Changing an antibody Fv against a DUF86 domain-containing protein

The starting design is an antibody Fv that rests on helices and loops of its target, a DUF86 domain-containing protein from a Methanosarcinales archaeon.

Starting design: VH: DVQLQESGPSLVKPSQTLSLTCSVTGDSIFFNSWSWIRKFPGNRLEYMGYVGFEDNTYYNPSLKSRISITRDTSKNQYYLDLNSVTTEDTATYYCANLPLDYWGQGTLVTVSA VL: DIVLTQSPATLSVTPGNSVSLSCRASQSISMNLHWYQQKSHESPRLLIKYISERESGIPSRFRGRGRGTRFRLSINSVETEDFGMYFCQQDRNGSYTFGGGTKLEIK

Target: MENDYFRKSVEFLERGKKEYEDGIKERDTIKIREGCEKIFHSFVELSNGILREHGIQLPTNHKERSKVLDTFGLDTTYDWIKERLHDTCYYGEVIDTKWLKKAIDTVEEEINRWRSR

All structures and outcomes here are computed predictions, plausible but untested by experiment. Numbering runs sequentially along each chain, and binder residues are marked heavy or light.

The heavy chain covers the target loop around Ile95. Heavy Phe31 lies against target Ile24, Arg27, Ile32, Ile95 and Thr97, heavy Phe53 meets target Thr29 and Ile95, and heavy Asn32 hydrogen-bonds to target Ile95 and Thr97. The light chain faces a helical surface, where light Met31 and Tyr50 lean on target Trp80. Salt bridges join light Glu53 to target Lys102 and light Arg92 to target Glu83.

1. What does heavy Phe30→Tyr + heavy Ser33→Val, both in CDR-H1, do to the starting design? Result: The modelled interaction gets much stronger, and this becomes the working design. Tyrosine rests on target Arg27 as phenylalanine did. Valine gives up serine's hydrogen bonds to target Asp96 and only grazes target Val94 and Ile95. Meanwhile, target Lys98 trades its salt bridge with heavy Asp101 for contacts with heavy Pro99 and Leu100. These shifts do not readily explain so large a gain, and neither change can claim it alone.

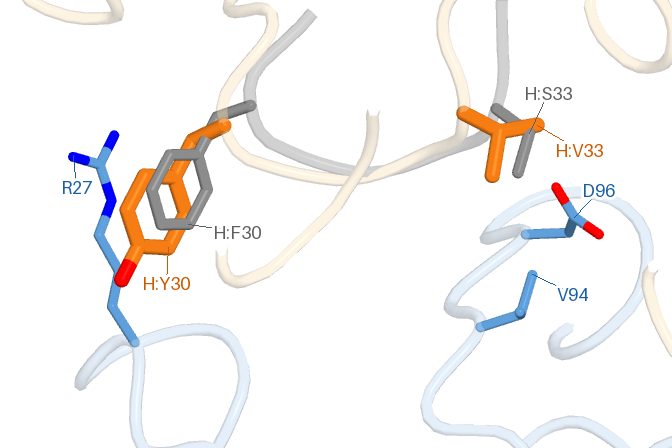
Heavy Phe30→Tyr + heavy Ser33→Val, with old side chains gray, new ones orange, and target Arg27, Val94 and Asp96 blue. In every panel, a dashed line is a polar contact in that particular model; some don't hold up in repeat predictions, and the text doesn't count them.

2. What happens when CDR-L3 acquires a side chain through light Gly94→Met? Result: The design is superior by the score, and the change is carried forward. Glycine scarcely reached target Thr88, whereas methionine settles against target Thr88, Val94 and Trp99. Its flexible, nonpolar chain probably covers hydrophobic surface that glycine left open. Heavy Val33 also gains a backbone hydrogen bond to target Asp96.

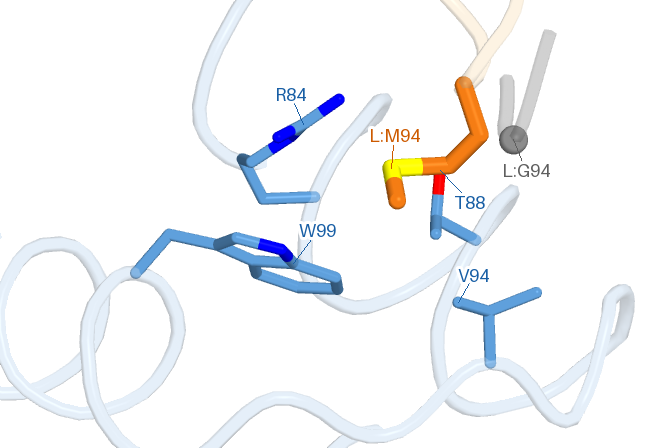
Light Gly94→Met beside target Arg84, Thr88, Val94 and Trp99.

3. How does heavy Phe31→Leu fare, replacing a CDR-H1 ring with a smaller hydrophobe? Result: The score is about level, so the working design keeps phenylalanine. Of the ring's partners, leucine retains only target Ile32, and heavy Phe53 also leaves target Ile95. The contacts do not explain why these losses cost so little.

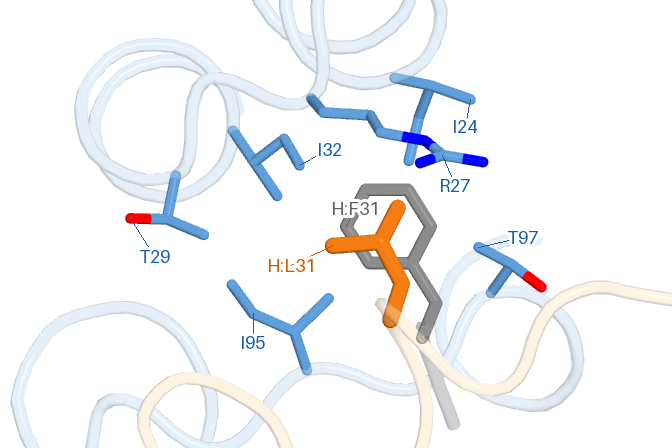
Heavy Phe31→Leu among target Ile24, Arg27, Thr29, Ile32, Ile95 and Thr97.

4. What follows from heavy Pro99→Glu + light Ser30→Thr, in CDR-H3 and CDR-L1? Result: The modelled interaction weakens, and neither change is kept. Proline had no stable contact, while glutamate lies against target Lys98 and Trp99 and forms a salt bridge with the lysine. Threonine, however, loses serine's hydrogen bond to the backbone of target Thr76, and light Arg92 loses a bridge to target Asp79. Those losses, or the loss of proline's rigidity, may outweigh the new charge pair.

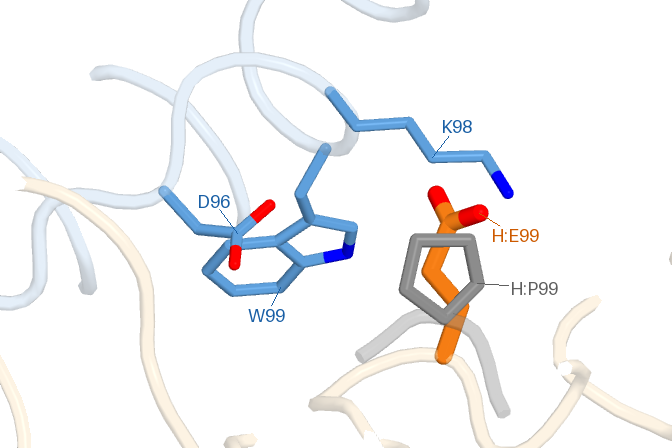
Heavy Pro99→Glu with target Asp96, Lys98 and Trp99.

5. What if one side chain grows and another shrinks, in heavy Val33→Met + light Ser30→Ala? Result: This pair is inferior by the score and is set aside. Methionine keeps the backbone hydrogen bond to target Asp96 and presses against target Val94, Asp96 and Trp99, but light Met94 loses that tryptophan. Alanine has no hydroxyl to offer target Thr76. Either competition between the methionines or the missing hydrogen bond could be responsible.

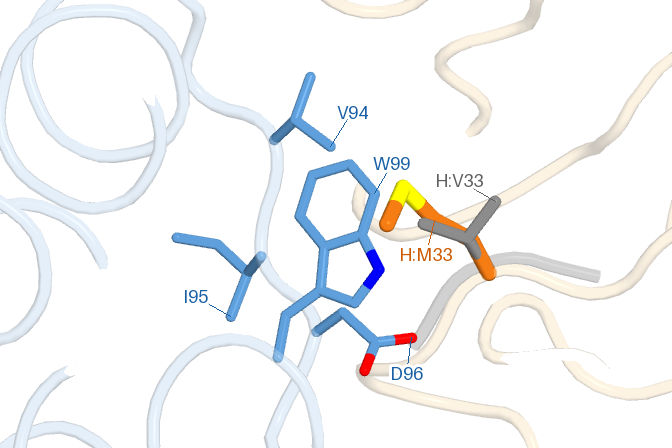
Heavy Val33→Met near target Val94, Ile95, Asp96 and Trp99.

6. Where does heavy Leu98→Met + light Ser30→Arg lead? Result: The modelled interaction gets weaker, so the working design stands. In CDR-H3, leucine brushed target Trp99, and methionine finds no lasting partner. Arginine exchanges the hydrogen bond to target Thr76 for a salt bridge with target Asp79. Across the interface, heavy Asn32 and Val33 lose contacts with target Asp96, which may cost more than the bridge supplies.

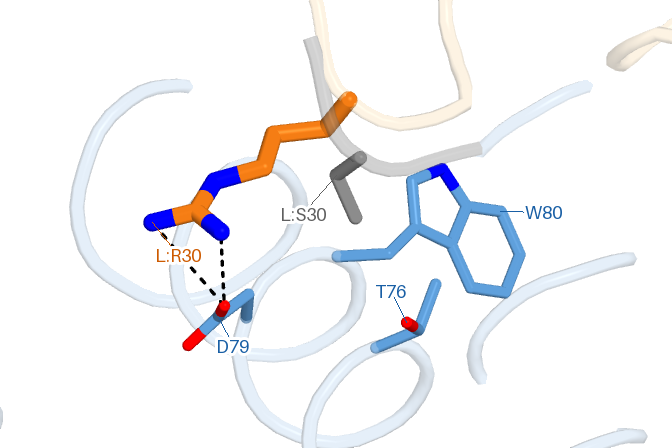
Light Ser30→Arg alongside target Thr76, Asp79 and Trp80.

7. What is the effect of light Asn32→Asp + light Met94→Gly, in CDR-L1 and CDR-L3? Result: By the score it is far inferior, and both changes are dropped. Aspartate swaps asparagine's hydrogen bond to target Glu83 for one to target Trp80 and a salt bridge with target Arg84. Glycine leaves target Thr88, Val94 and Trp99 without the methionine. Design 2 suggests that this removal hurts, though an added acid near target Glu83 may contribute.

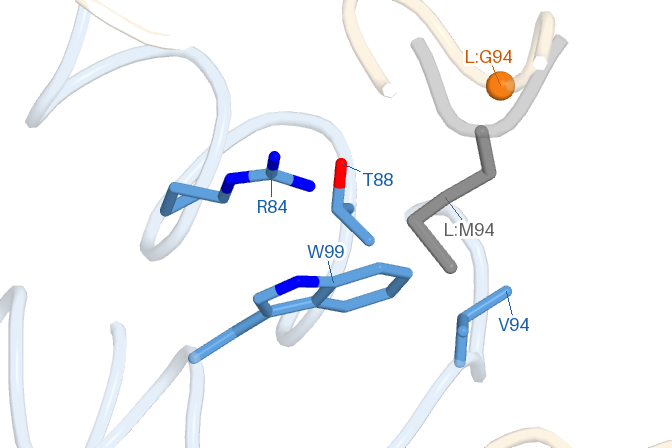
Light Met94→Gly with target Arg84, Thr88, Val94 and Trp99.

8. How does the target receive a positive charge in CDR-H1, heavy Asn32→Arg? Result: The modelled interaction becomes weaker, and asparagine stays. Arginine forms a salt bridge with target Asp96 but also approaches the positive target Lys98. Asparagine's hydrogen bonds to target Ile95 and Thr97 disappear. A short amide seems to match this loop better than a long side chain that meets both attraction and repulsion.

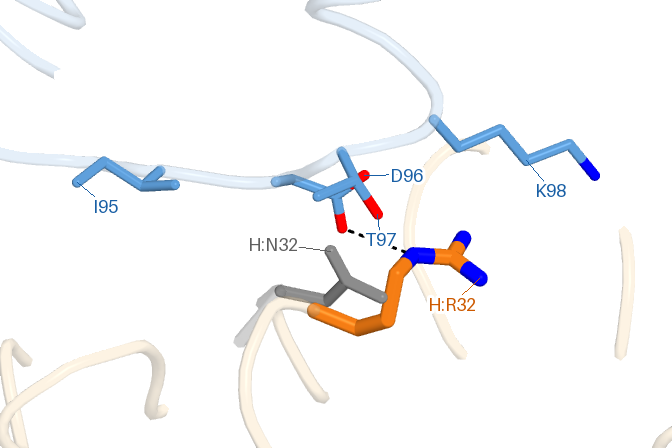
Heavy Asn32→Arg beside target Ile95, Asp96, Thr97 and Lys98.

9. What comes of heavy Phe53→Tyr + light Asp91→Phe, in CDR-H2 and CDR-L3? Result: The design is inferior by the score and is not adopted. Tyrosine still lies on target Thr29 and Ile95, adding a hydrogen bond to the threonine. Light Phe91 keeps a backbone hydrogen bond to target Arg84 and rests on it and on target Trp99, but aspartate's salt bridge to that arginine is gone. The lost charge is a likely cause, although this pair cannot establish it.

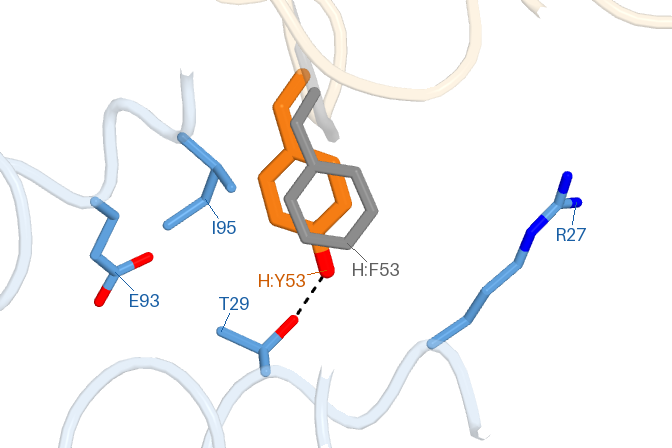
Heavy Phe53→Tyr near target Arg27, Thr29, Glu93 and Ile95.

10. What does light Asp91→Gly do on its own? Result: The modelled interaction gets much weaker, and the working design retains aspartate. That residue held target Arg84 through a salt bridge and a backbone hydrogen bond. The glycine variant cannot be placed reliably on the target, so its contacts are unknown. Removing the charge, and perhaps loosening CDR-L3, are plausible reasons.

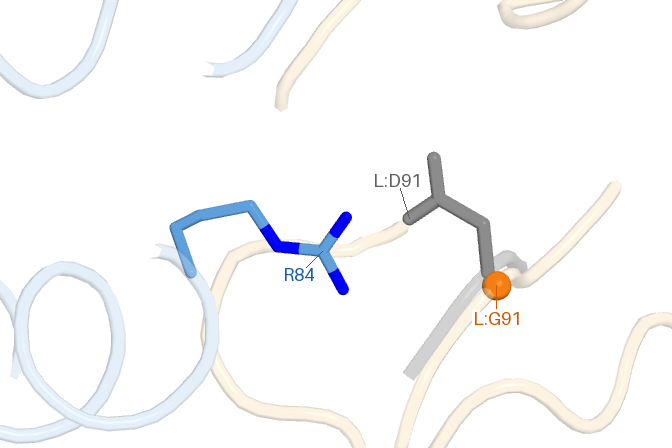
Light Asp91→Gly with target Arg84.

11. What about two neighbours in CDR-L1, light Met31→Leu + light Asn32→Ser? Result: The modelled interaction gets stronger, and both join the working design. Leucine preserves methionine's contact with target Thr76 and Trp80. Serine hydrogen-bonds to target Trp80, whereas asparagine bonded to target Glu83. Light Ser30 also settles on the tryptophan, and light Arg92 moves its salt bridge from target Asp79 to Glu83. The shorter pair may let the loop fit around the indole ring more closely, but their shares cannot be separated.

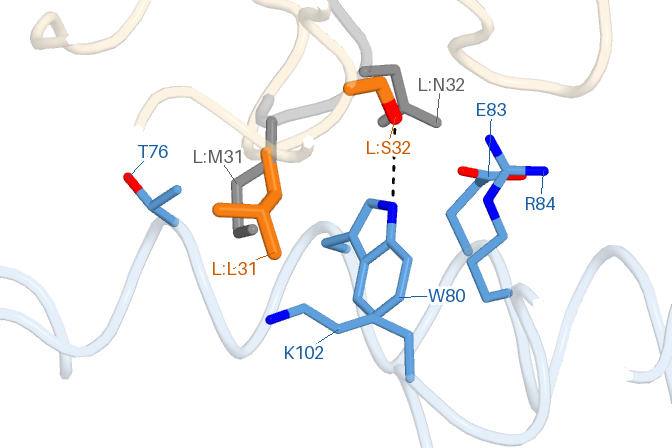
Light Met31→Leu + light Asn32→Ser among target Thr76, Trp80, Glu83, Arg84 and Lys102.

12. How does an acid fare in the same loop, with light Ser30→Glu? Result: It is inferior by the score, so serine remains. Glutamate touches target Asp79 and Trp80 as serine did and extends to target Thr76, but it puts negative charge beside that aspartate. Repulsion probably outweighs the extra contact. Light Arg67, in the framework, also loses its salt bridge to target Asp70.

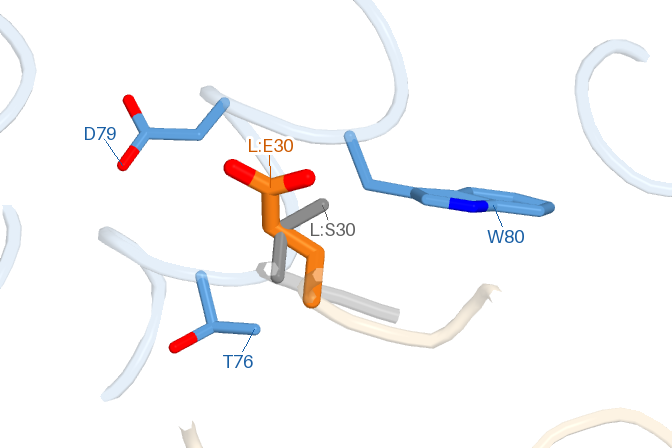
Light Ser30→Glu beside target Thr76, Asp79 and Trp80.

13. What happens with a ring that carries a hydroxyl, light Asp91→Tyr? Result: The design is far inferior by the score and is discarded. Tyrosine hydrogen-bonds to target Arg84 and lies against it and target Trp99, yet cannot form aspartate's salt bridge. Phenylalanine, glycine and tyrosine differ in size and polarity, but all are neutral, which points to charge as the property that matters here.

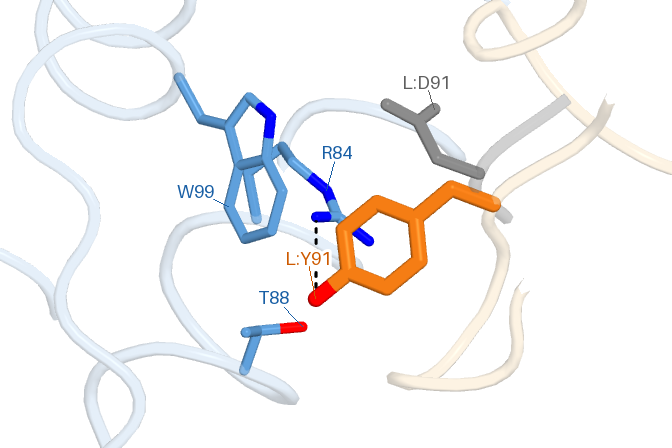
Light Asp91→Tyr near target Arg84, Thr88 and Trp99.

14. What does light Leu31→Asn + light Arg92→Phe bring to CDR-L1 and CDR-L3? Result: A weaker modelled interaction leaves the working design as it is. Asparagine stays against target Trp80 and adds a hydrogen bond, but lets go of target Thr76. Phenylalanine still touches target Glu83, without arginine's salt bridge or its hydrogen bond to the backbone of target Asp79. This acidic stretch probably prefers a positive partner, though either change could be at fault.

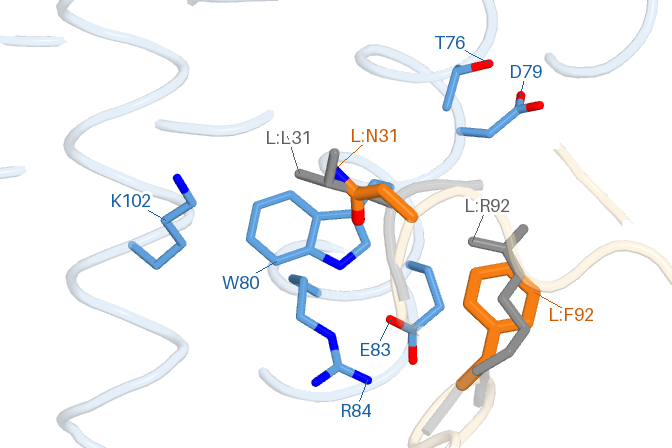
Light Leu31→Asn + light Arg92→Phe with target Thr76, Asp79, Trp80, Glu83, Arg84 and Lys102.

15. What if a polar side chain in CDR-H3 is shortened, as in heavy Asn97→Ser? Result: The modelled interaction is essentially unchanged, and asparagine is kept. Its hydrogen bond to target Lys98 vanishes, and serine makes no consistent contact in return. That bond apparently adds little, perhaps because water serves the lysine about as well.

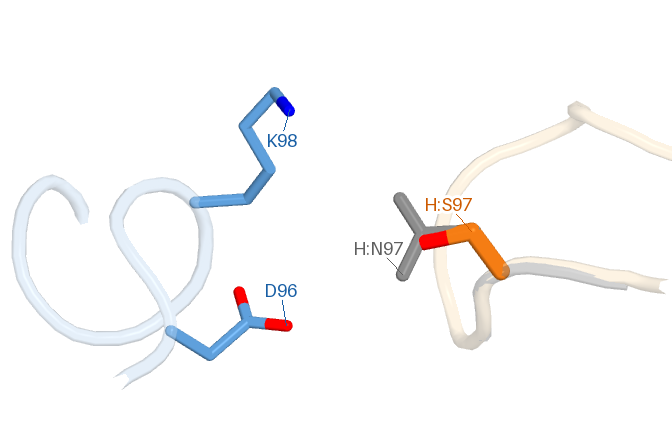
Heavy Asn97→Ser alongside target Asp96 and Lys98.

16. How does the interface respond to the larger side chains of heavy Tyr50→Trp + light Leu31→Tyr? Result: The modelled interaction weakens greatly, and neither is carried forward. In CDR-H2, tryptophan rests on target Val94, which tyrosine only skimmed. Light Tyr31 keeps target Trp80 but shifts from target Thr76 to a hydrogen bond with Thr77. Light Arg67 loses its bridges to target Asp70 and Asp75, and light Asp91 its backbone bond to target Arg84. Bulk at either site may push the light chain out of position.

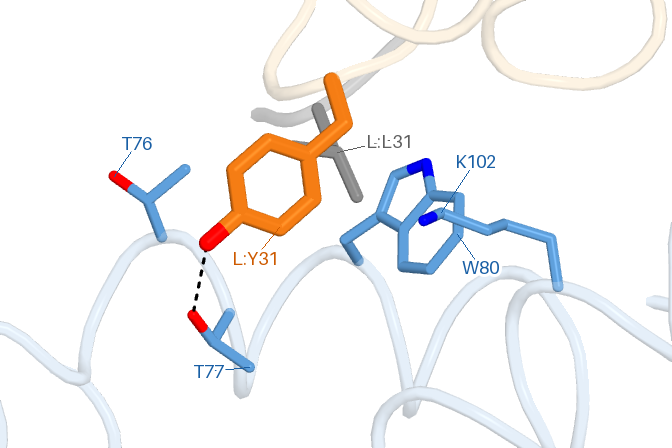
Light Leu31→Tyr among target Thr76, Thr77, Trp80 and Lys102.

17. What follows a charge reversal in CDR-L2, light Glu53→Lys? Result: By the score the design is far inferior, so glutamate stays. It formed a salt bridge with target Lys102, and a lysine in its place would presumably be repelled. No dependable placement emerges for this variant, so that explanation rests on the earlier contact.

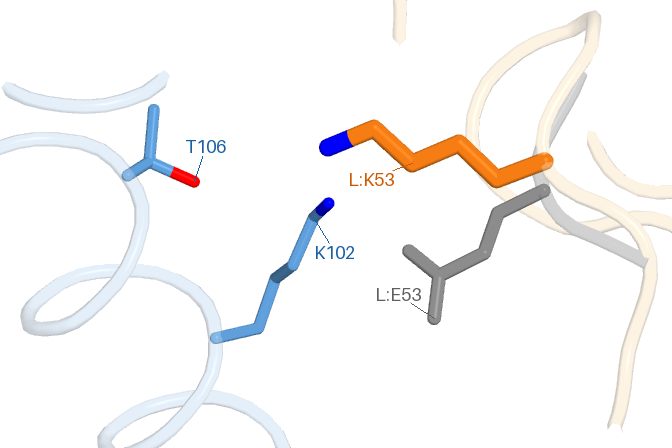
Light Glu53→Lys, overlaid on the working design's pose, with target Lys102 and Thr106.

The best overall is design 11, far superior to the start by the score and with a confidently predicted interface. It carries heavy Phe30→Tyr + heavy Ser33→Val + light Met31→Leu + light Asn32→Ser + light Gly94→Met.

Final design: VH: DVQLQESGPSLVKPSQTLSLTCSVTGDSIYFNVWSWIRKFPGNRLEYMGYVGFEDNTYYNPSLKSRISITRDTSKNQYYLDLNSVTTEDTATYYCANLPLDYWGQGTLVTVSA VL: DIVLTQSPATLSVTPGNSVSLSCRASQSISLSLHWYQQKSHESPRLLIKYISERESGIPSRFRGRGRGTRFRLSINSVETEDFGMYFCQQDRNMSYTFGGGTKLEIK

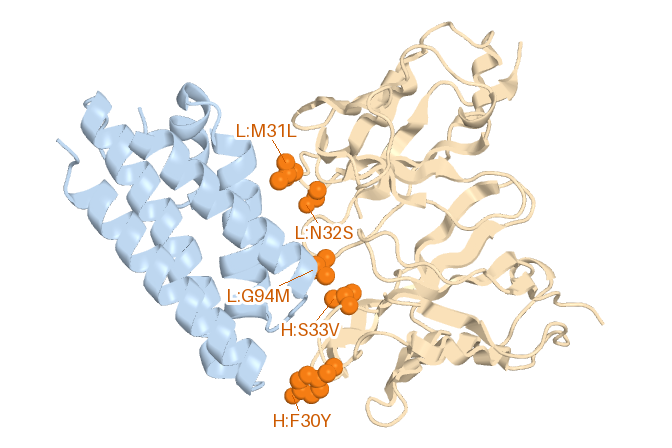
The whole final complex, with the target pale blue, the binder pale orange, and side chains that differ from the start as orange spheres.

What, then, does this target want? The predictions most clearly favor acids at light 91 and light 53, facing target Arg84 and Lys102. They also favor a flexible hydrophobe at light 94, against target Thr88 and Trp99, and the compact run of light Ser30, Leu31 and Ser32 around target Trp80. Less directly, they support arginines at light 67 and light 92, opposite the target's acidic stretch.

On the heavy chain, they favor Tyr30 with Val33 as a pair, and a short hydrogen-bonding amide at position 32 for target Ile95 and Thr97. Heavy 31 accepts leucine as well as phenylalanine, and heavy 97 accepts serine.

The predictions argue against neutralizing light 91, reversing the charge at light 53, placing an acid beside target Asp79, putting arginine at heavy 32, or enlarging heavy 50 and light 31 together. A new salt bridge or a broader contact should always be weighed against the interactions it displaces.